This site poses a problem of mixed chemistry: a binder has to cover exposed hydrocarbon side chains while accommodating nearby carboxylates and backbone groups that are costly to take out of water. The target is a RidA family protein from Actinomadura sp. KC06, and the binder is a nanobody.

Target sequence: MTMPNLRVNNDTVLRLPEFSHAVIAGETIYVSGMIGASPGFTEPVAGGVGAETTCAFRNIELILAECGATLADIVRVNVYLTDMQAFAEMNEAYSAVMGSTPPARITVGCNALALGALVELECIAHLDTVPE

Starting nanobody: QVQLVESGGGLVQAGGSLRLSCAASGSNSYFKMMGWYRQAPGKQREVVATSNYKGTTFYADSVKGRFTISRDNDKNTVDLQMNNLKPEDTADYYCRALDFDSRRWPEEYWGQGTQVTVSS

Computed backbone of the complex, before any changes:
């Protein structure tokens, strides 16, 4: 049987036709990398990497809601920064969102991100099996 | 086969109220999510409100404070109470349900839609 996985997209969050915002496979939700551009805009929000981190999580939260999930369901985050000197500012915003039981994480530096973003977040979420 | 059947659409004057209901048949399982979407002429379908299996709700900014989603897991229904309706709320409204777990393929189901027209 070759049933496809479920693709979930939101029309207001930035996307190109080459990818889906999320793909559901089993009970796992794979969310595309998100930058801190508000719905309807192609530029990252002002205020630096902290503001961009908060905004990127808001985009992720919207996509997860269309999958029946919340930020609390995130089990893995990959953080990509264009400047590792901004780690502490990113981490402050990150901690405010993720709270006291954070997911697994990697943080790496890169030379550039799309649209001049300072940070990009890639998330995996997982939902509990619902008894019948 | 799972079927989603919407009801409650119609014509209403601006400022009025409607209650949409969606009933799922053909499944004894709770869905991970049930929600309401809408599509106005010439526009793409957009999310209006969702309710997940833990009772967490989401609302589009354009409807917050005016619309309320509620879910009855025993009846496998999801309702949308729409208050203070505006002409901009005119659209076809669709019920959506997501059913996925590690034991089977993920499935999404859509209803046929119910028309809401808000006149001034």
């Amino acid at each position: 049987m070759t049933m496809p996985n479920l693709r979930v997209n939101n029309d207001t969050v930035l996307r190109l036709p080459e990818f889906s915002h999320a793909v559901i496979a089993g009970e796992t939700i794979y969310v595309s990398g998100m930058i801190g551009a508000s719905p309807g805009f192609t530029e990252p929000v002002a205020g630096g990497v902290g503001a961009e981190t908060t905004c990127a999580f808001r985009n992720i939260e919207l996509i997860l809601a269309e999958c029946g999930a919340t930020l609390a369901d995130i089990v893995r985050v990959n953080v990509y920064l264009t400047d590792m000197q901004a780690f502490a500012e990113m981490n402050e915003a990150y901690s405010a969102v993720m709270g006291s039981t954070p997911p697994a994480r990697i943080t790496v530096g890169c030379n550039a991100l799309a649209l001049g973003a300072l940070v990009e977040l890639e998330c995996i979420a997982h939902l509990d099996t619902v008894p019948e | 086969q799972v079927q989603l059947v919407e009801s409650g659409g119609g014509l209403v004057q601006a400022g009025g109220s409607l209650r949409l209901s969606c009933a799922a048949s053909g499944s004894n399982s709770y869905f991970k999510m049930m929600g309401w979407y809408r599509q106005a002429p010439g526009k793409q379908r957009e999310v209006v409100a969702t309710s997940n299996y833990k009772g967490t709700t989401f609302y589009a900014d354009s409807v917050k404070g005016r619309f309320t989603i509620s879910r009855d897991n025993d009846k496998n229904t999801v309702d949308l109470q729409m208050n203070n309706l505006k002409p901009e709320d005119t659209a076809d409204y669709y019920c959506r349900a997501l059913d996925f777990d590690s034991r089977r393929w993920p499935e999404e189901y859509w209803g046929q839609g119910t028309q809401v027209t808000v006149s001034s």

Every structure and binding effect here comes from computation, not experiment. Numbering runs sequentially along each chain, not by an antibody scheme. Residues belong to the binder unless labelled as the target's. Each trial is compared with the template, the best design so far.

## Trial 1

The predicted effect on binding of changing lysine 32 to tyrosine, asparagine 52 to phenylalanine and lysine 54 to aspartate is strongly detrimental. No reliable pose emerges. In the template, Lys32 in CDR1 pairs with target Glu27, while in CDR2 Asn52 hydrogen-bonds to the target's Gly68 backbone and Lys54 pairs with target Asp73 and Asp128. Removing these polar partners and putting a carboxylate beside acids probably all hurt.

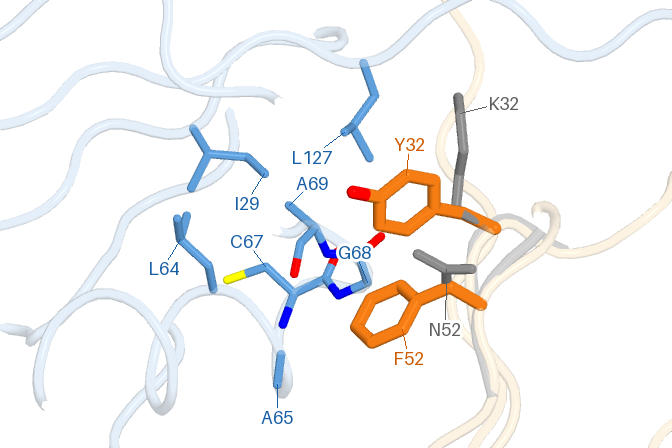
Lysine 32 to tyrosine and asparagine 52 to phenylalanine, laid onto the template's pose near target Gly68 and Leu127, with old side chains gray, new ones orange and target residues blue. In every panel, a dashed line is a polar contact in that particular model; the discussion ignores those that don't recur across predictions.

## Trial 2

Where tyrosine 30 goes to leucine and tyrosine 53 to phenylalanine, predicted affinity slips. Leu30 lets go of target Val130. Phe53 keeps target Leu127 but loses Val130 and the hydrogen bond to the Asp128 backbone, plausibly for want of a hydroxyl. Lys32 also loses its hold on the target.

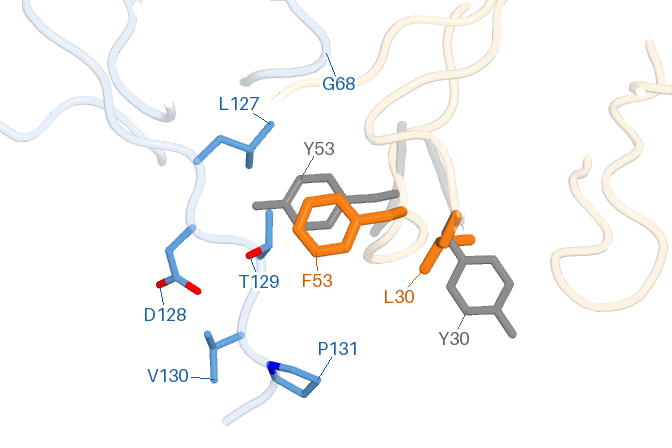
Tyrosine 30 to leucine and tyrosine 53 to phenylalanine beside target Leu127, Asp128 and Val130.

## Trial 3

Once asparagine 28 becomes valine and methionine 33 becomes threonine, affinity is expected to be much lower. The complex cannot be modelled with confidence. Asn28 has no stable contact to lose, whereas Met33 rests on target Gly68, so the short, branched threonine is the likelier culprit.

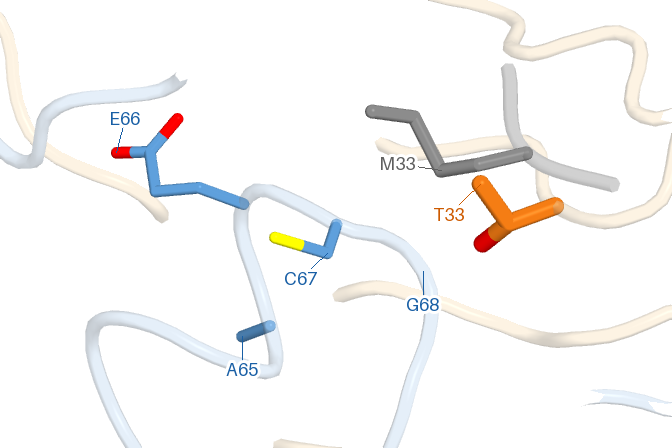
Methionine 33 to threonine near target Cys67 and Gly68.

## Trial 4

The computed effect of methionine 33 to tyrosine with threonine 50 to tyrosine is severely detrimental. The pose becomes uncertain. Met33 lies against target Gly68 and Thr50 grazes target Ala65, so these large rings may lack room at the end of the target's helix.

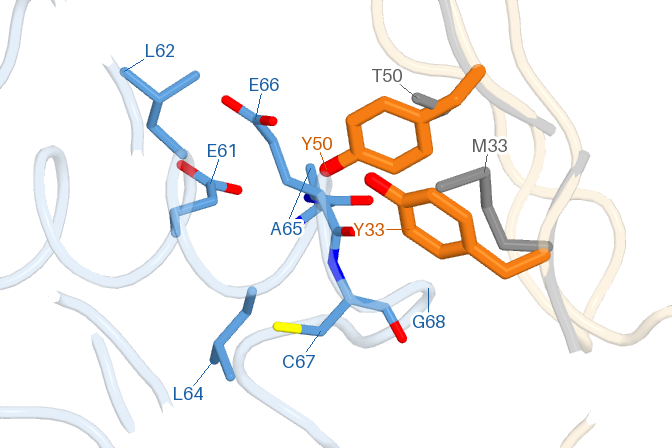
Methionine 33 to tyrosine and threonine 50 to tyrosine, laid onto the template's pose near target Ala65 and Gly68.

## Trial 5

Where leucine 98 goes to isoleucine and aspartate 101 to asparagine, modelled affinity climbs. In CDR3, residue 98 shifts from target Cys67 to Leu6, and Met33 picks up Cys67, although Arg96 loses its hydrogen bond to the target's Glu66 backbone. Asn101 still lies against target Glu27, now without a like charge. Better packing or reduced repulsion could explain the gain. Both changes enter the template.

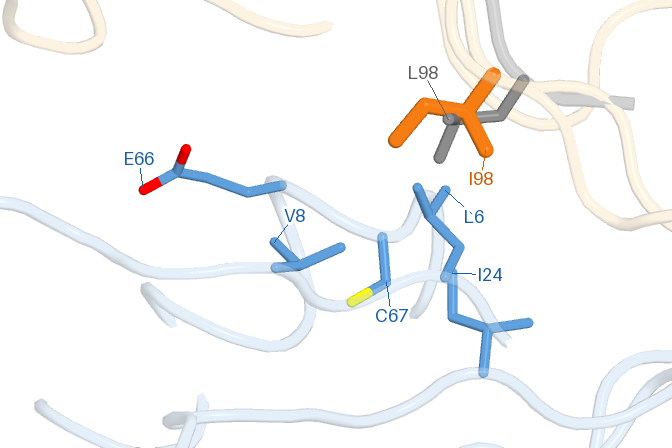
Leucine 98 to isoleucine near target Leu6, Ile24 and Cys67.

## Trial 6

With methionine 33 changed to tyrosine and isoleucine 98 to glutamate, predicted affinity is far lower. No trustworthy pose is found. Template Met33 covers target Glu66, Cys67 and Gly68, and Ile98 touches target Leu6. The ring may crowd the former patch, while the carboxylate suits leucine poorly.

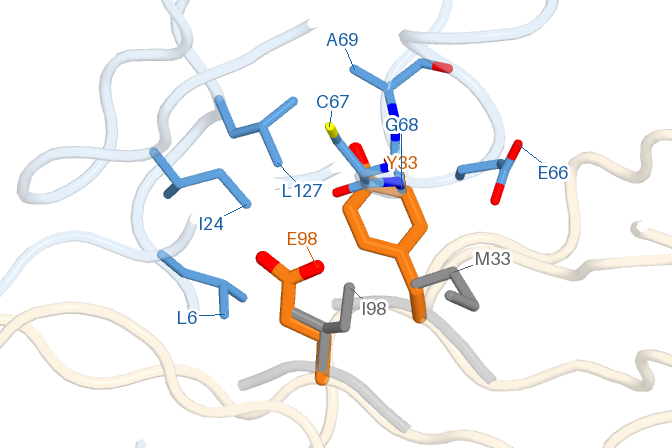
Methionine 33 to tyrosine and isoleucine 98 to glutamate, laid onto the template's pose near target Leu6 and Cys67.

## Trial 7

The modelled effect of arginine 103 to leucine with proline 106 to phenylalanine is highly detrimental. The binder's placement is unresolved. Arg103 only brushes target Glu132, but Pro106 nestles against target Asn5, Leu6 and Ile24. Phenylalanine may both overfill that spot and remove proline's restraint on CDR3.

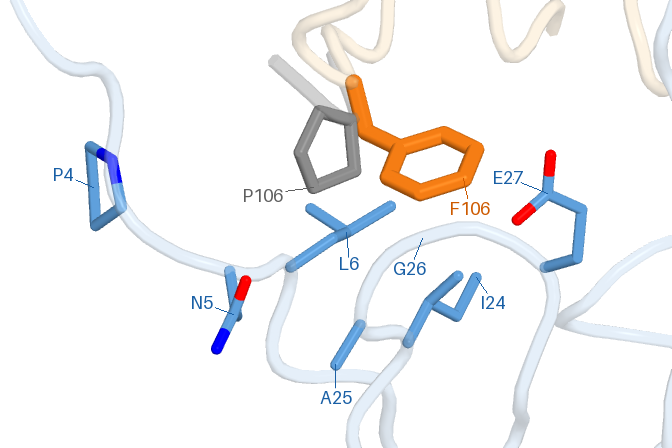
Proline 106 to phenylalanine near target Asn5, Leu6 and Ile24.

## Trial 8

Where phenylalanine 100 goes to tryptophan and glutamate 108 to glutamine, predicted affinity drops sharply. There is no dependable pose. Phe100 sits among target Ile24, Glu27 and Leu127, where an indole may be too wide. Glu108, which touches target Leu6, loses its charge at the same time, so the cause is uncertain.

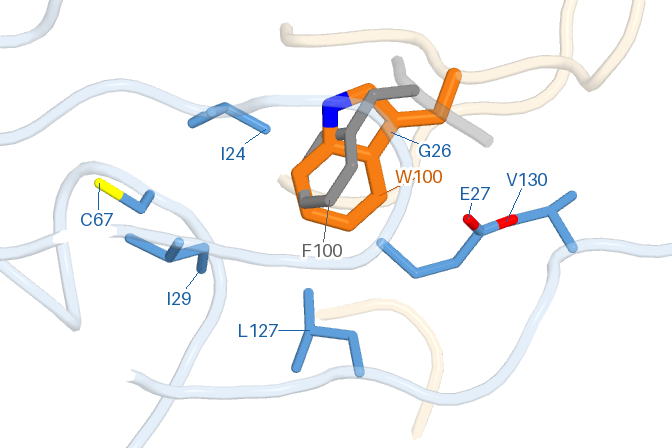
Phenylalanine 100 to tryptophan among target Ile24, Glu27 and Leu127.

## Trial 9

Once tyrosine 30 becomes tryptophan and glutamate 108 becomes isoleucine, computed affinity is much lower. The model settles on no convincing complex. The old side chains touch target Val130 and Leu6, respectively, which ought to suit nonpolar replacements, so the contacts do not explain this. Like trial 8, it removes the acid at 108.

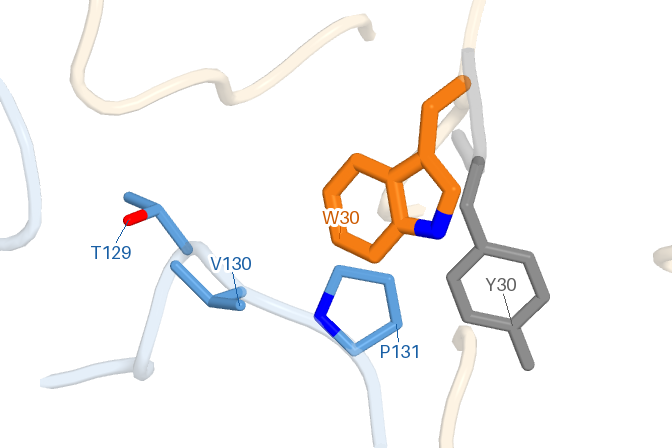
Tyrosine 30 to tryptophan near target Val130 and Pro131.

## Trial 10

The predicted effect of tyrosine 30 to isoleucine with asparagine 101 back to aspartate is favorable. Ile30 leaves target Val130, and Asp101 only skims target Gly26, Glu27 and Thr129. Lys32 loses its salt bridge to target Glu27, and Tyr53 and Lys54 lose their bonds to target Asp128. These losses do not explain a gain. Both changes are carried forward.

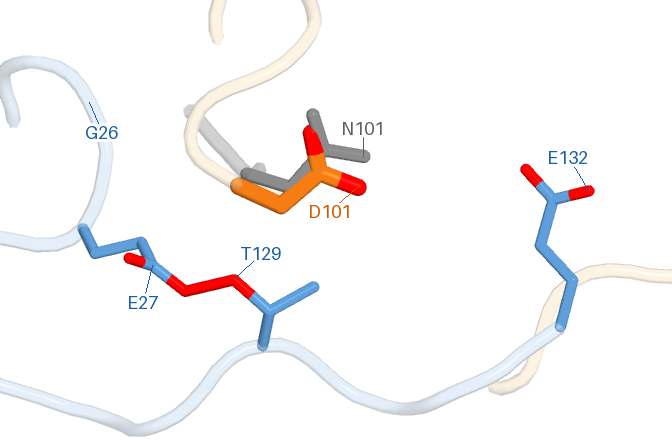
Asparagine 101 to aspartate near target Gly26, Glu27 and Thr129.

## Trial 11

Where lysine 32 goes to valine, phenylalanine 100 to arginine and tryptophan 105 to lysine, predicted affinity is roughly preserved. Arg100 gives up target Ile24 and Ile29 but pairs with Glu27 and hydrogen-bonds to the Asp128 backbone. Val32 adds target Val130 to its Leu127 contact, and residue 105 moves from target Pro4 to Met3. Polar gains appear to offset lost packing. The template stays.

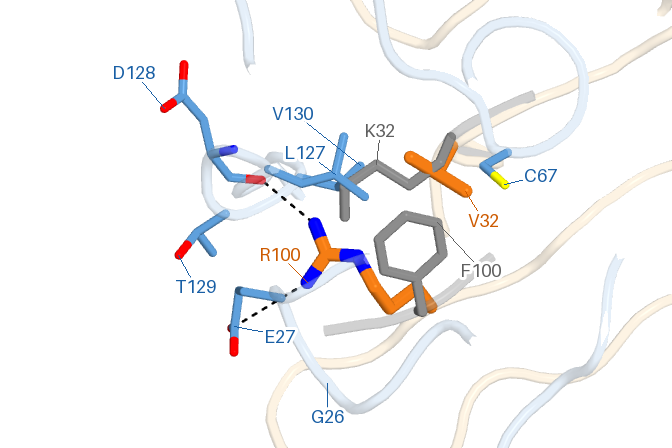
Phenylalanine 100 to arginine and lysine 32 to valine near target Glu27, Leu127 and Val130.

## Trial 12

Once methionine 33 becomes serine, phenylalanine 100 arginine and tryptophan 105 arginine, affinity is expected to be lower. Arg100 again pairs with target Glu27, and Arg105 hydrogen-bonds to the target's Met3 backbone. Ser33, however, leaves target Glu66 and Cys67 and hardly reaches Gly68, while Arg96 trades its Glu66 salt bridge for a backbone bond. Since trial 11 tolerates Arg100, shortening residue 33 is a plausible cause.

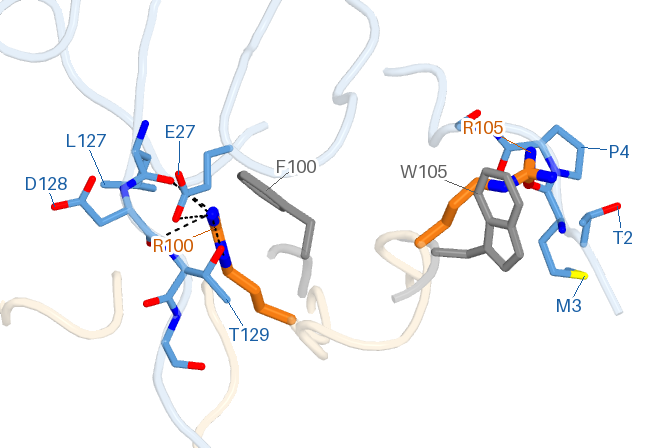
Phenylalanine 100 to arginine and tryptophan 105 to arginine near target Glu27 and Met3.

## Trial 13

The computed effect of methionine 33 to glutamine with serine 102 to alanine is markedly detrimental. Gln33 keeps target Gly68 and hydrogen-bonds to the Glu66 backbone but no longer covers Cys67. Ala102 still touches target Glu27, without a hydroxyl to offer it. Glutamine is about as long as methionine, so nonpolar character may matter here too.

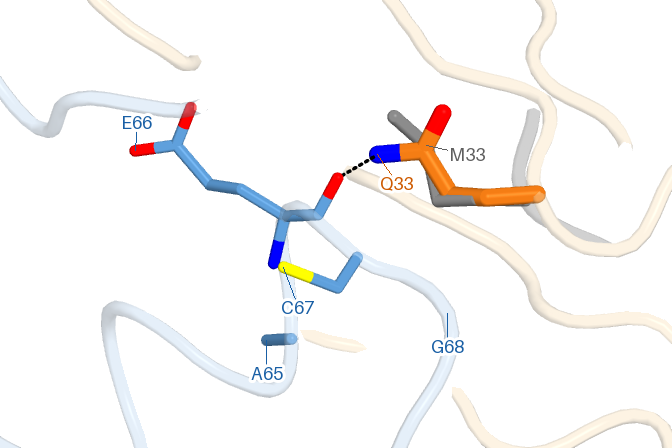
Methionine 33 to glutamine beside target Glu66, Cys67 and Gly68.

## Trial 14

Where phenylalanine 58 goes to aspartate and proline 106 to asparagine, modelled affinity falls steeply. In CDR2, Asp58 pairs with target Arg58 but abandons Leu62 and approaches the like-charged Glu61. Asn106 trades target Leu6 for a hydrogen bond to the Gly26 backbone, and Phe100 loses target Ile24 and Ile29. The new polar bonds seem poor compensation for the nonpolar packing.

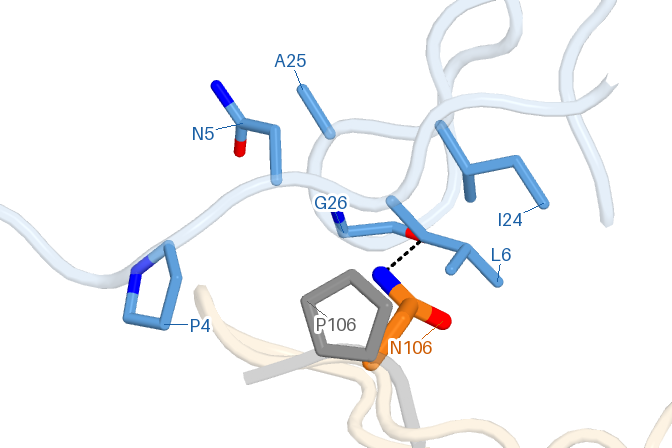
Proline 106 to asparagine near target Leu6, Ile24 and Gly26.

## Trial 15

Once threonine 56 becomes serine and aspartate 101 becomes asparagine, predicted affinity is essentially unchanged. Ser56 touches target Thr70 more lightly, and Asn101 skims target Gly26, Glu27 and Thr129 just as aspartate does. Unless the effects cancel, neither the methyl nor the charge matters much. Neither change is kept.

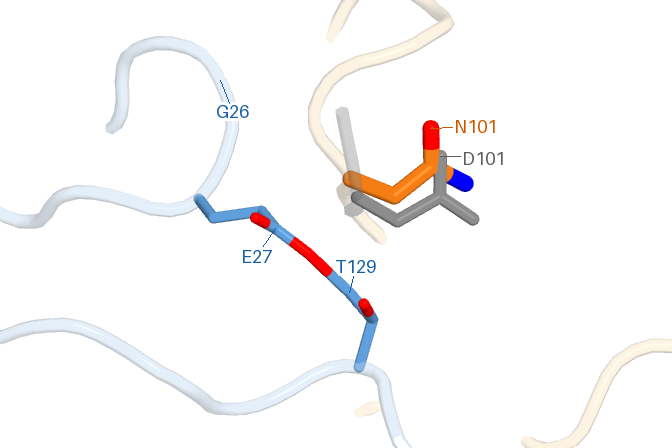
Aspartate 101 to asparagine near target Gly26, Glu27 and Thr129.

## Trial 16

The predicted effect of phenylalanine 58 to tryptophan, phenylalanine 100 to tyrosine and glutamate 108 to aspartate is favorable. Trp58 spreads along the target's helix, adding Glu61 to Leu62 and Ala65. Tyr100 keeps target Ile24, Glu27 and Leu127, loses Ile29, and hydrogen-bonds to the Cys67 backbone. Asp108 retains both its charge and target Leu6. Broader coverage and the new bond may outweigh lost packing by Ile98 and Pro106, and Asp101's approach to target Glu27. All three changes join the template.

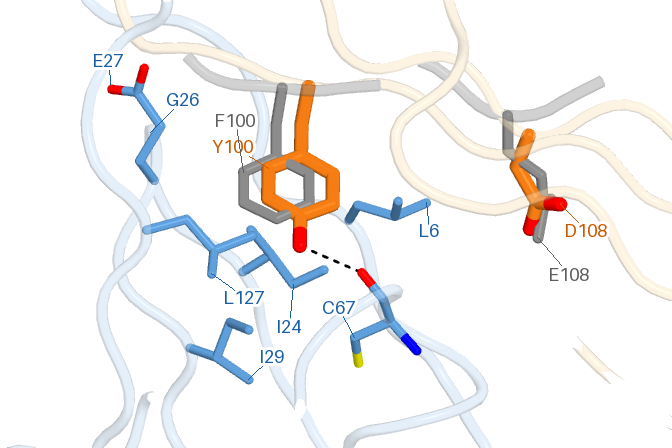
Phenylalanine 100 to tyrosine and glutamate 108 to aspartate near target Leu6, Ile24 and Cys67.

## Trial 17

Where tyrosine 53 goes to aspartate, tyrosine 100 to arginine and arginine 103 to asparagine, computed affinity drops greatly. Asp53 loses target Val130, and Asn103 loses the salt bridge to target Glu132. Arg100 touches only target Val130, giving up the tyrosine's contacts without the Glu27 pairing seen earlier, so little seems to offset the losses. The template stays.

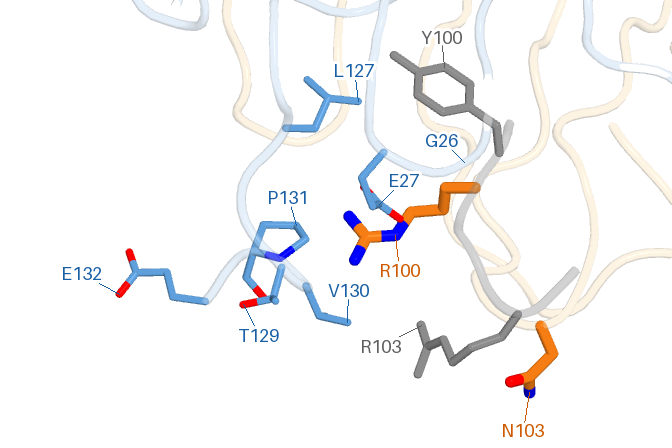
Tyrosine 100 to arginine and arginine 103 to asparagine near target Glu27, Val130 and Glu132.

## What the target wants

The best design comes from trial 16. It differs from the start by Ile30, Trp58, Ile98, Tyr100 and Asp108, and is predicted to bind far better, with a confidently modelled interface.

Final nanobody: QVQLVESGGGLVQAGGSLRLSCAASGSNSIFKMMGWYRQAPGKQREVVATSNYKGTTWYADSVKGRFTISRDNDKNTVDLQMNNLKPEDTADYYCRAIDYDSRRWPEDYWGQGTQVTVSS

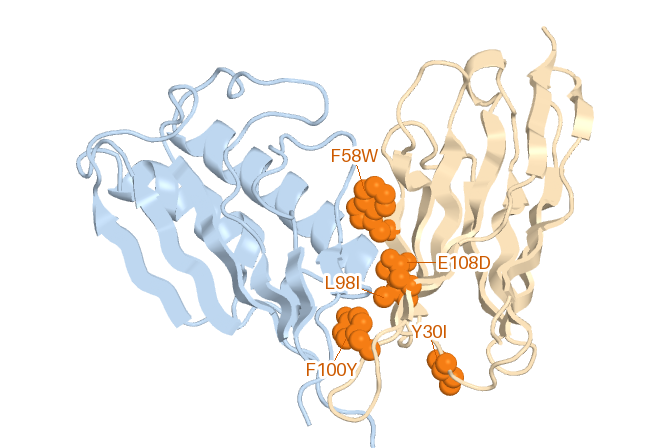
The whole final complex, with the target pale blue, the binder pale orange and side chains that differ from the start as orange spheres.

Because changes arrive in groups, individual preferences are inferences. The predictions favor a flexible, nonpolar methionine at 33 over target Glu66 to Gly68, a broad aromatic at 58 on the target's helix, and tyrosine at 100, covering target Ile24 and Leu127 while bonding to the Cys67 backbone. They also favor keeping proline at 106 and an acid at 108 beside target Leu6, and tyrosine at 53 on target Val130.

Polar contacts surround this packing in the model: Tyr37 and Arg96 engage target Glu66, Asn52 the Gly68 backbone, Ser102 Glu27, and Arg103 Glu132, while framework Asp61 pairs with target Arg58. Positions 56 and 101 appear tolerant of conservative changes.

The predictions argue against bulky, short or polar replacements at 33, tryptophan at 100, aspartate at 53, 54 or 58, and giving up nonpolar coverage merely to add a hydrogen bond or salt bridge.